# Side-chain swaps in a minibinder against a Monilinia SUI1 domain-containing protein

The target is a SUI1 domain-containing protein from Monilinia, possibly one domain of it, with the sequence: MLPPIKMEQVENLKTVDPFADAGDVDLKSTNKIHIRSQQVSGPTKRDKEGNVKPRLVTTISGLPDRFDKKKILQFIKKKLACAGTIINDETWGEVIQLQGDLREEVQDFVSDRNGLELSRDLIVLH

The starting design is a 63-residue minibinder: SRKERLKRRIRRYIKYLKLNGGNGDDIDFLEIMLDSDNNSYESLLDEAEELAEKLKKKMKKRQ

Backbone model:
Amino acid sequence: MLPPIKMEQVENLKTVDPFADAGDVDLKSTNKIHIRSQQVSGPTKRDKEGNVKPRLVTTISGLPDRFDKKKILQFIKKKLACAGTIINDETWGEVIQLQGDLREEVQDFVSDRNGLELSRDLIVLH
Amino acid sequence: SRKERLKRRIRRYIKYLKLNGGNGDDIDFLEIMLDSDNNSYESLLDEAEELAEKLKKKMKKRQ
Repeated sequence: MLPPIKMEQVENLKTVDPFADAGDVDLKSTNKIHIRSQQVSGPTKRDKEGNVKPRLVTTISGLPDRFDKKKILQFIKKKLACAGTIINDETWGEVIQLQGDLREEVQDFVSDRNGLELSRDLIVLH
Repeated sequence: SRKERLKRRIRRYIKYLKLNGGNGDDIDFLEIMLDSDNNSYESLLDEAEELAEKLKKKMKKRQ
């Protein structure tokens, strides 16, 4: 098993419903890895110049089951010097949550030769 | 309940971090995750413990 696992991307292209393009309802059916940033509630944070500084959490879902999410979390926390935890989702199973907006850094890790070596074509940034 | 015991332990670590000058972004993260209805308080407790241990080591170096 030296090459990365090819996802079933081609099959999804053949079953497109013309009206489905209007929504996000098919995210789970694409076998994609979803990296999203969410602004969370809290006291208003401002930088030195007075601009609003949002509180963000990065969520990683859809990682293949062969990966140990606890080990991945530990590696990311060390590499990016961020806090993080795992939650259980009814749809996605174990999902990684990280402090801050780390979408680009996580994308780089997932696709890197020294990371998970997955194709960038599998990654959806939100 | 087990869930409530885990939450109480996490709250104690948050209090420790607040009282001893812990990183504000880390504290905010713990509070946000604790307030959400996720099902893995064991993982959040592990994170809270690690942050508290990191702060304890930092305080010891200042002596």

The site centres on a stretch of target strand, Gly84 to Asn88, together with the strand residues Val57 and Gln97 to Gln99. Beside it lie a helix bearing Lys70, Gln74 and Lys77, and loops carrying Val40 to Pro43, Lys45, Arg55 and Ala83. The binder presents its second and third helices and the loop between them. Its Phe29 rests against Val57, Ala83 to Thr85 and Gln97 to Gln99, while its acidic residues pair with Lys45, Arg55 and Lys77.

All structures and changes in binding described here are computed, not measured. Every swap is made in the binder, and each mutant is compared with the parent sequence, the best design up to that point.

## 1. Glu47→Arg

With Glu47→Arg, predicted binding is greatly weakened. In the parent, this third-helix glutamate forms a salt bridge with the target's Lys77 and lies against Ala83 and Gly84. The mutant cannot be placed reliably on the target, plausibly because a long, positive side chain now faces the lysine.

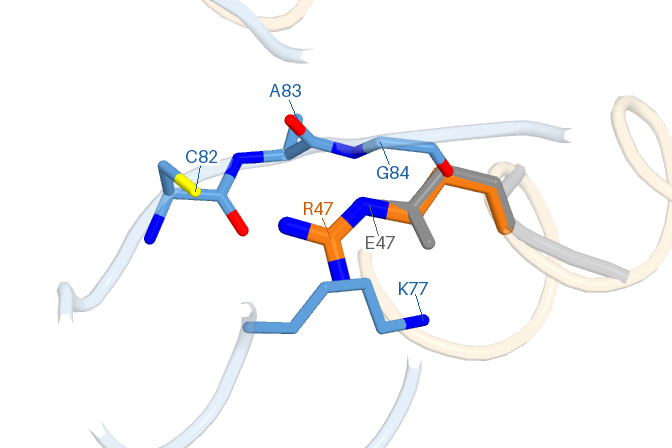
Glu47→Arg, overlaid on the parent's pose near target Lys77, Cys82, Ala83 and Gly84, with the old side chain gray, the new one orange and target residues blue. The close-ups each come from a single predicted structure, whose polar contacts are dashed; the text goes by what most predictions agree on, which may be fewer bonds.

## 2. Glu50→Tyr

In the prediction, Glu50→Tyr disfavors complex formation. Glu50, a helical turn beyond position 47, also pairs with the target's Lys77. Tyrosine merely leans against that lysine, which appears to be a poor substitute for a polar interaction.

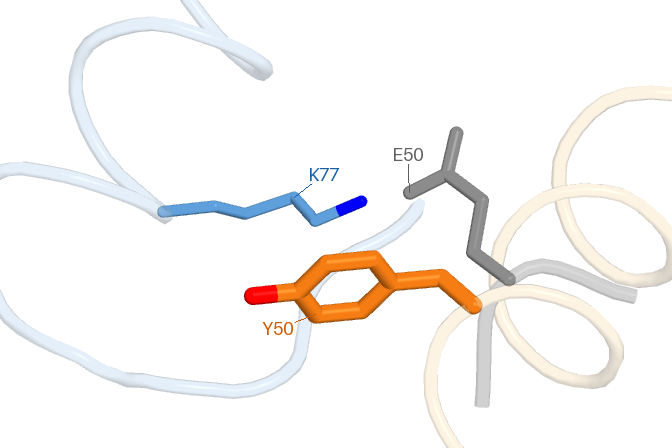
Glu50→Tyr beside target Lys77.

## 3. Glu50→Gln

The Glu50→Gln mutant's predicted engagement with the target remains about steady. The salt bridge gives way to hydrogen bonds with the target's Gln74 and Lys77, suggesting that a flexible polar group suffices here without a charge. The parent keeps Glu50.

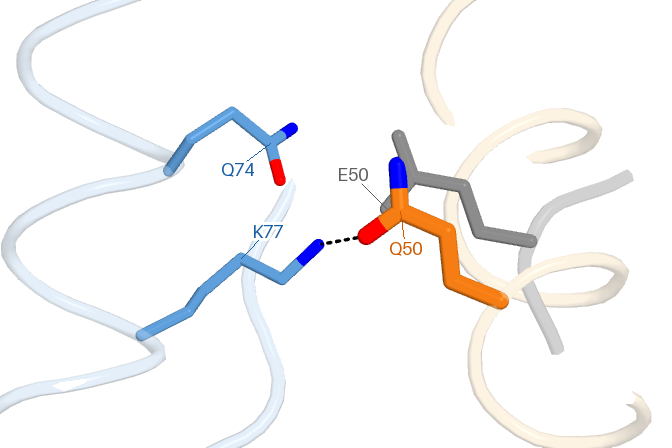
Glu50→Gln with target Gln74 and Lys77.

## 4. Asp25→Asn and Leu44→Arg

Consider Asp25→Asn together with Leu44→Arg. Predicted affinity falls sharply, and no dependable complex emerges. In the parent, Asp25 on the second helix pairs with the target's Lys45, while Leu44 on the third covers Thr85 and hydrogen-bonds to it through the backbone. Either the lost charge pair or the arginine in a nonpolar position could be responsible.

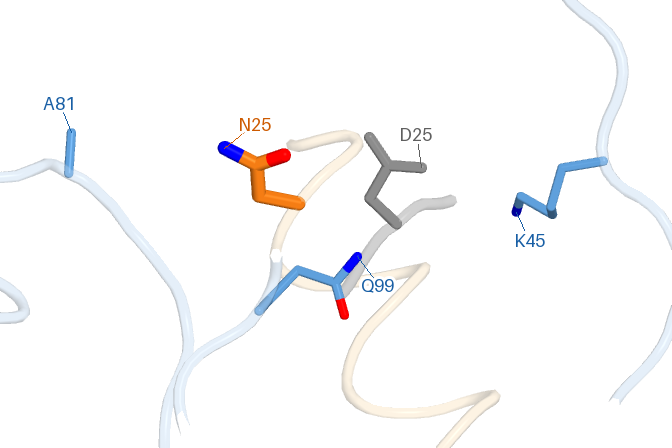
Asp25→Asn near target Lys45, Ala81 and Gln99.

## 5. Asp26→Asn and Asn39→Arg

For Asp26→Asn with Asn39→Arg, the prediction is weaker binding. Position 26 only grazes the target's Ala83, before and after. Loop residue 39 remains at the fringe of Asn88, with the arginine also brushing Glu90. Such marginal contacts do not explain the decline.

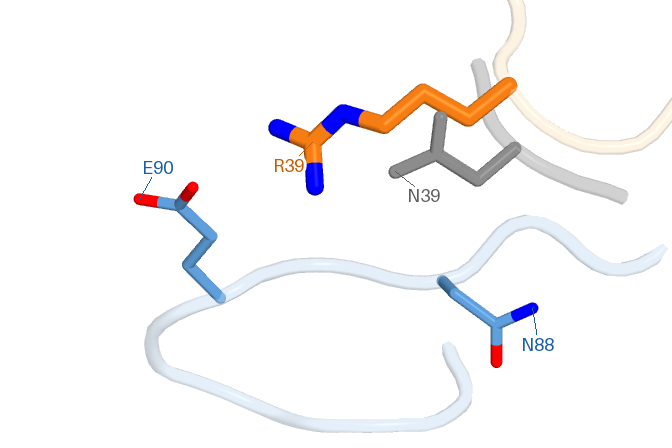
Asn39→Arg near target Asn88 and Glu90.

## 6. Asn39→Val

Asn39→Val is predicted to favor complex formation strongly. Where asparagine scarcely reached the target's Asn88, valine sits against Thr85 and Ile87. The binder's Asn38 and Ser40 also gain backbone-to-backbone hydrogen bonds with Asn88 and Ile86 respectively, and Ser40 settles against Ile86, although Glu47 loses touch with Gly84.

Valine's branched side chain favors an extended backbone, so it may help the loop lie along the target strand as well as adding nonpolar contact. This mutant becomes the parent sequence.

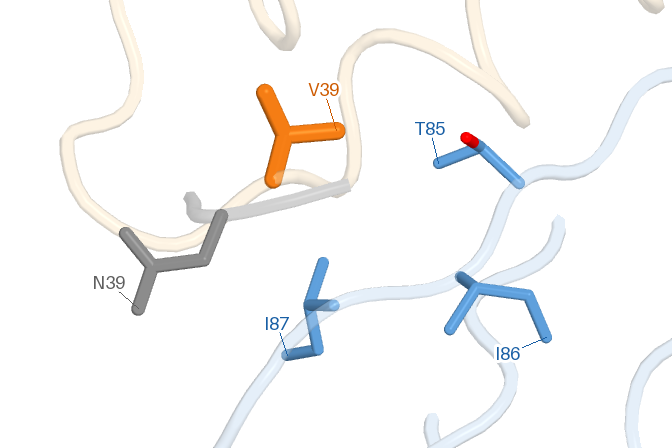
Asn39→Val, with the old binder overlaid on the new pose, beside target Thr85, Ile86 and Ile87.

## 7. Ser43→Thr

The Ser43→Thr mutant is expected to engage the target much as the parent does. Serine, on the third helix, hydrogen-bonds to the target's Thr85 and the backbone of Ile86. Threonine rests against both without those bonds, and the binder's Leu44 loses its backbone bond to Thr85. Added packing may offset the losses, and Ser43 stays.

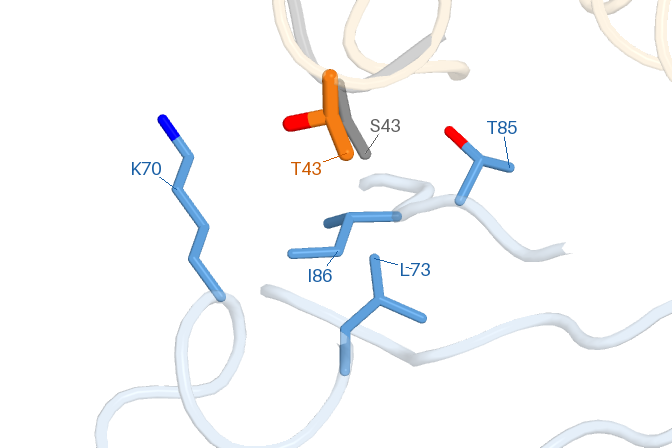
Ser43→Thr among target Lys70, Leu73, Thr85 and Ile86.

## 8. Glu47→Asp

With Glu47→Asp, computed affinity is neither appreciably raised nor lowered. The shorter acid preserves the salt bridge to the target's Lys77 and the contact with Ala83, and it reaches Gly84, hydrogen-bonding to its backbone. Glutamate's full length thus seems unnecessary, though the parent retains it.

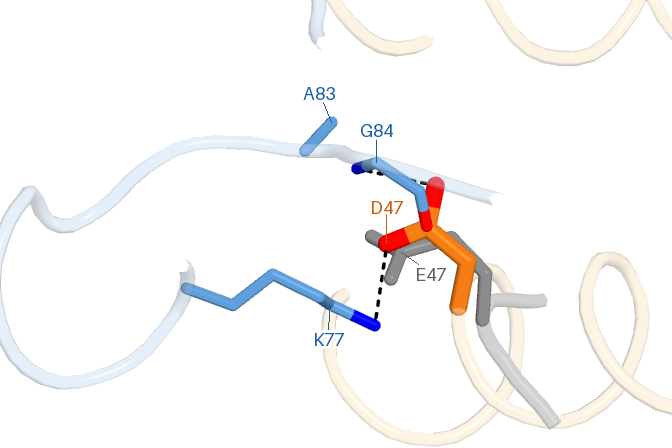
Glu47→Asp with target Lys77, Ala83 and Gly84.

## 9. Asn38→Glu

Asn38→Glu weakens predicted binding. The loop keeps its backbone bond to the target's Asn88, but the side chain no longer lies against Ile87 and brings a negative charge close to Asp89. Repulsion between the acids is a likely contributor.

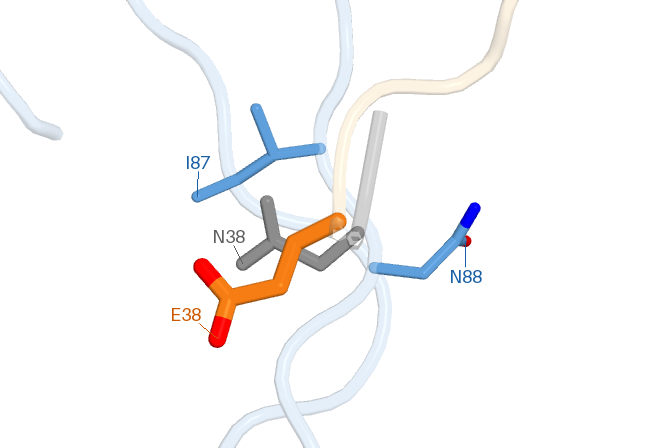
Asn38→Glu beside target Ile87 and Asn88.

## 10. Asn38→Tyr and Leu44→Tyr

Together, Asn38→Tyr and Leu44→Tyr are predicted to disfavor the complex heavily. The original residues meet the target strand at Ile87 and Asn88, and at Thr85, respectively. With the tyrosines, no trustworthy binding arrangement is found. Crowding is plausible, and this mutant shares the loss of Leu44 with mutant 4, but neither isolates that position.

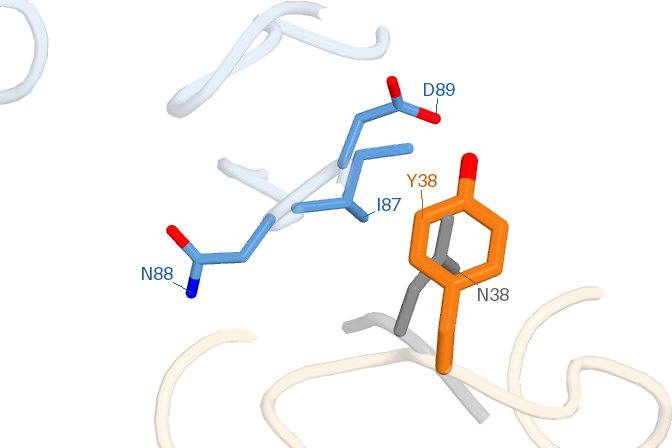
Asn38→Tyr near target Ile87, Asn88 and Asp89.

## 11. Ser40→Asp

The Ser40→Asp mutant's modelled engagement intensifies. Aspartate keeps this loop position's backbone bond and packing with the target's Ile86 and adds a salt bridge to Lys70, which apparently outweighs the nearby negative charge of Glu94. The binder's Glu47 also gains a hydrogen bond to the Gly84 backbone while losing its packing against Lys77. Asp40 joins Val39 in the parent sequence.

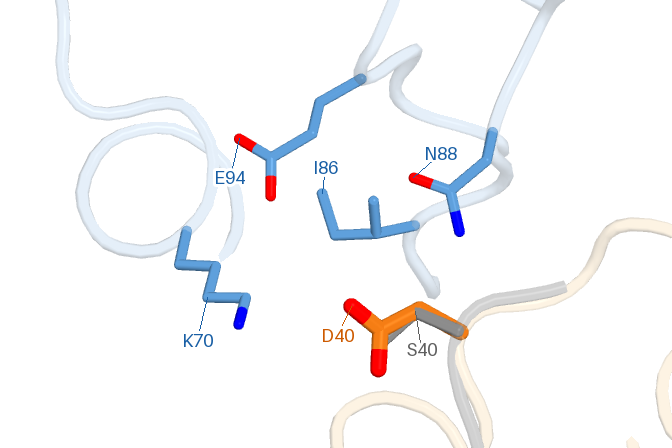
Ser40→Asp with target Lys70, Ile86, Asn88 and Glu94.

## 12. Ser43→Thr with Asp40 present

Consider Ser43→Thr on the new parent. Predicted affinity is essentially unchanged. Threonine again trades serine's hydrogen bonds for packing on the target's Thr85 and Ile86, so either small side chain seems acceptable. The swap is not carried forward.

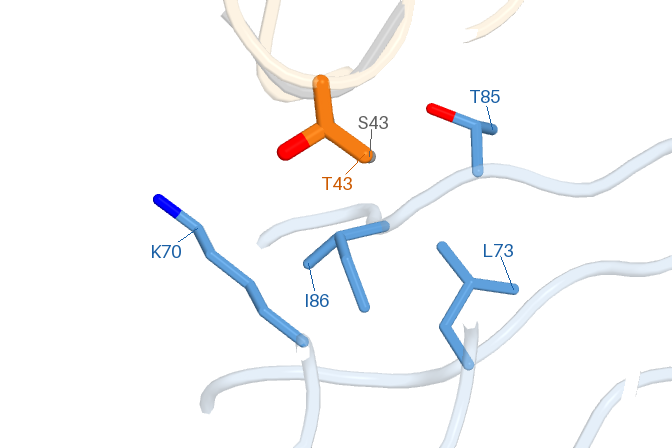
Ser43→Thr near target Lys70, Leu73, Thr85 and Ile86.

## 13. Ile32→Tyr

For Ile32→Tyr, predicted binding is about the same. Both side chains reach from the second helix to the target's Val40. New salt bridges, from the binder's Asp25 to Lys53 and from its Asp28 to Lys45, bring no evident benefit, and Ile32 stays.

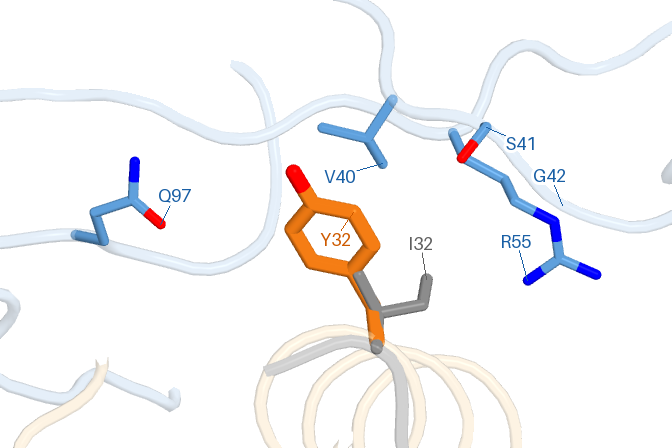
Ile32→Tyr with target Val40, Ser41, Gly42, Arg55 and Gln97.

## 14. Asp28→Tyr and Ile32→Gln

The combination of Asp28→Tyr and Ile32→Gln disfavors the modelled complex. On the second helix, Tyr28 gives up the salt bridge to the target's Arg55, lies against Gly42, Pro43 and Arg55, and hydrogen-bonds to the backbone of Ser41 and Gly42. Gln32 exchanges packing on Val40 for a bond to the Ser41 backbone. Elsewhere, the binder's Phe29 gains contact with Gln97 and its Asn38 leaves Ile87.

The new polar bonds may not repay the cost of shedding water or losing nonpolar contact, but the two swaps cannot be judged separately.

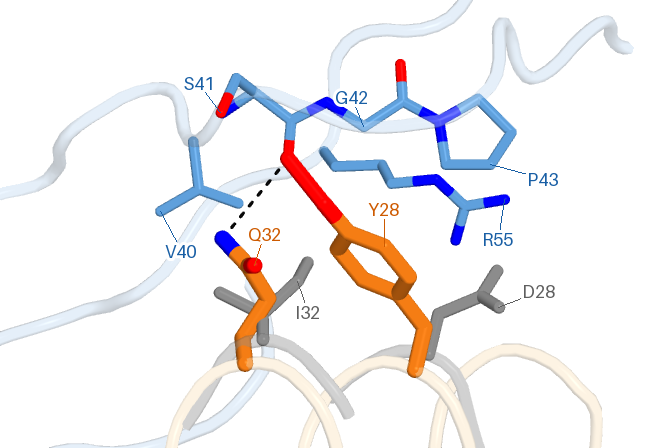
Asp28→Tyr and Ile32→Gln against target Val40, Ser41, Gly42, Pro43 and Arg55.

## 15. Ser43→Trp

The Ser43→Trp mutant's predicted engagement fades drastically, leaving no credible bound structure. Serine fits closely against the target's Thr85 and Ile86. Since threonine is tolerated without serine's hydrogen bonds, the bulk of the indole ring is the likelier cause.

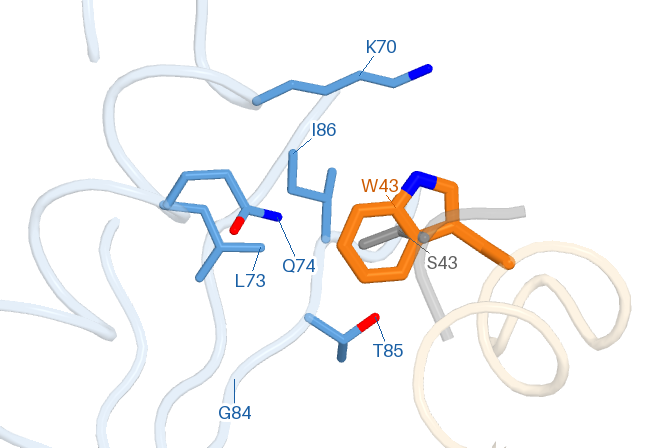
Ser43→Trp among target Lys70, Leu73, Gln74, Gly84, Thr85 and Ile86.

## 16. Asn38→Arg

With Asn38→Arg, expected affinity is neither clearly raised nor lowered. Arginine keeps the backbone pairing with the target's Asn88, lies along Ile87 and Asn88, and forms a salt bridge with Asp89, but loses asparagine's additional bond to the Asn88 backbone. A positive charge seems better tolerated here than a negative one, yet offers no net gain, so Asn38 remains.

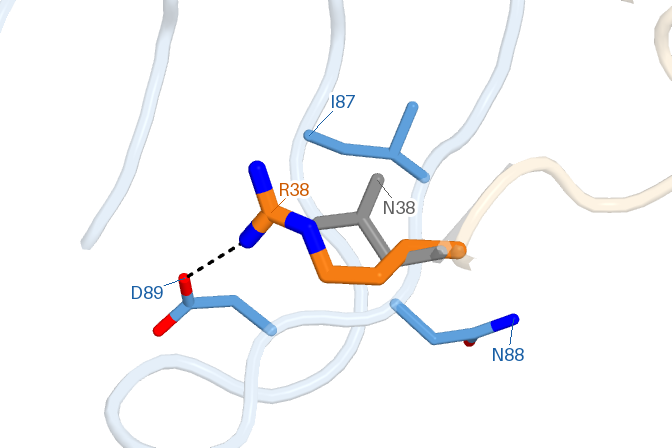
Asn38→Arg with target Ile87, Asn88 and Asp89.

## 17. Asp28→Ala and Glu47→Thr

For Asp28→Ala with Glu47→Thr, the prediction is improved binding. Alanine gives up the salt bridge to the target's Arg55 but still touches it and also meets Pro43. Threonine replaces the salt bridge to Lys77 with a hydrogen bond, keeping the contact with Ala83 and the bond to the Gly84 backbone.

Nearby, the binder's Phe29 gains contact with Gln97 and its Ile32 with Gly42, while Asn38 leaves Ile87 and Ser43 loses its hydrogen bonds. Smaller side chains may let the helices seat more comfortably, although neither swap can be credited alone. Both enter the parent sequence.

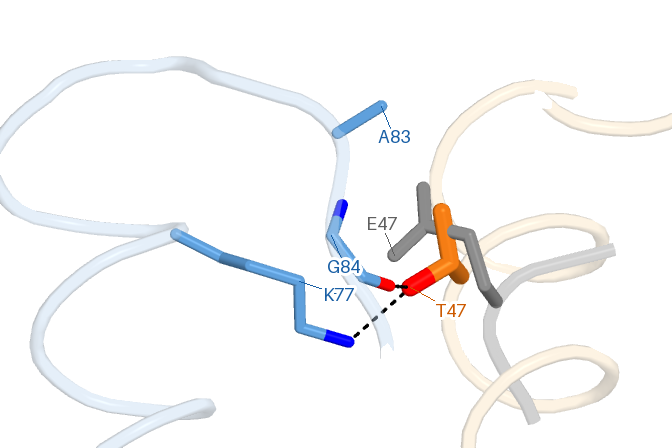
Glu47→Thr with target Lys77, Ala83 and Gly84.

## 18. Ile32→Tyr with Ala28 and Thr47 present

On this parent, Ile32→Tyr leaves predicted complex formation largely unaffected. The contact shifts from the target's Gly42 to Val40, and the binder's Val39 regains packing on Thr85 and Ile87 that the parent lacks. The larger ring again seems to be accommodated without advantage, and Ile32 is kept.

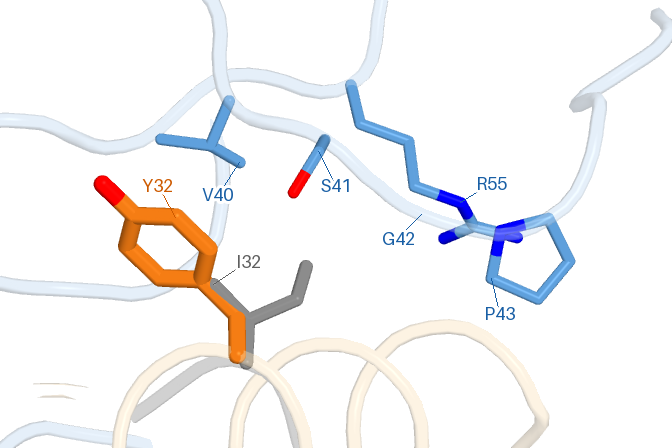
Ile32→Tyr near target Val40, Ser41, Gly42, Pro43 and Arg55.

## The resulting design and what the target favors

The best design overall is mutant 17, carrying Asp28→Ala, Asn39→Val, Ser40→Asp and Glu47→Thr. Its interface is modelled with confidence, and it is predicted to bind far better than the starting design.

Its sequence is: SRKERLKRRIRRYIKYLKLNGGNGDDIAFLEIMLDSDNVDYESLLDTAEELAEKLKKKMKKRQ

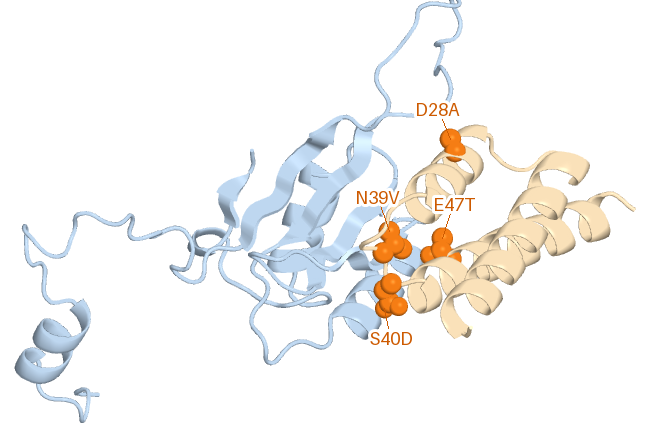
The final complex, with the target pale blue, the binder pale orange and side chains that differ from the start shown as orange spheres.

The predictions favor a binder whose loop pairs with the target strand, through the backbones of binder positions 38 and 40 and target Asn88 and Ile86. Valine at 39 gives the only large single gain, perhaps by shaping this loop, since its own packing does not persist in the final model. Aspartate at 40 adds a partner for the target's Lys70. The binder's Phe29, Met33 and Leu44 supply nonpolar cover around Thr85, though none is tested alone.

Along the third helix, the predictions favor serine or threonine at 43, threonine or an acid at 47, and glutamate or glutamine at 50, with the last two positions addressing the target's Lys77. On the second helix, Asp25 pairs with the target's Lys45 and Arg55, position 32 accepts isoleucine or tyrosine, and alanine serves at 28, at least alongside Thr47.

The swaps to avoid, on these predictions, are tryptophan at 43, arginine at 47, tyrosine at 50 and glutamate at 38, near the target's Asp89. Arginine or tyrosine at 44, and Tyr28 with Gln32, also warrant caution, although the evidence against them comes only from paired swaps.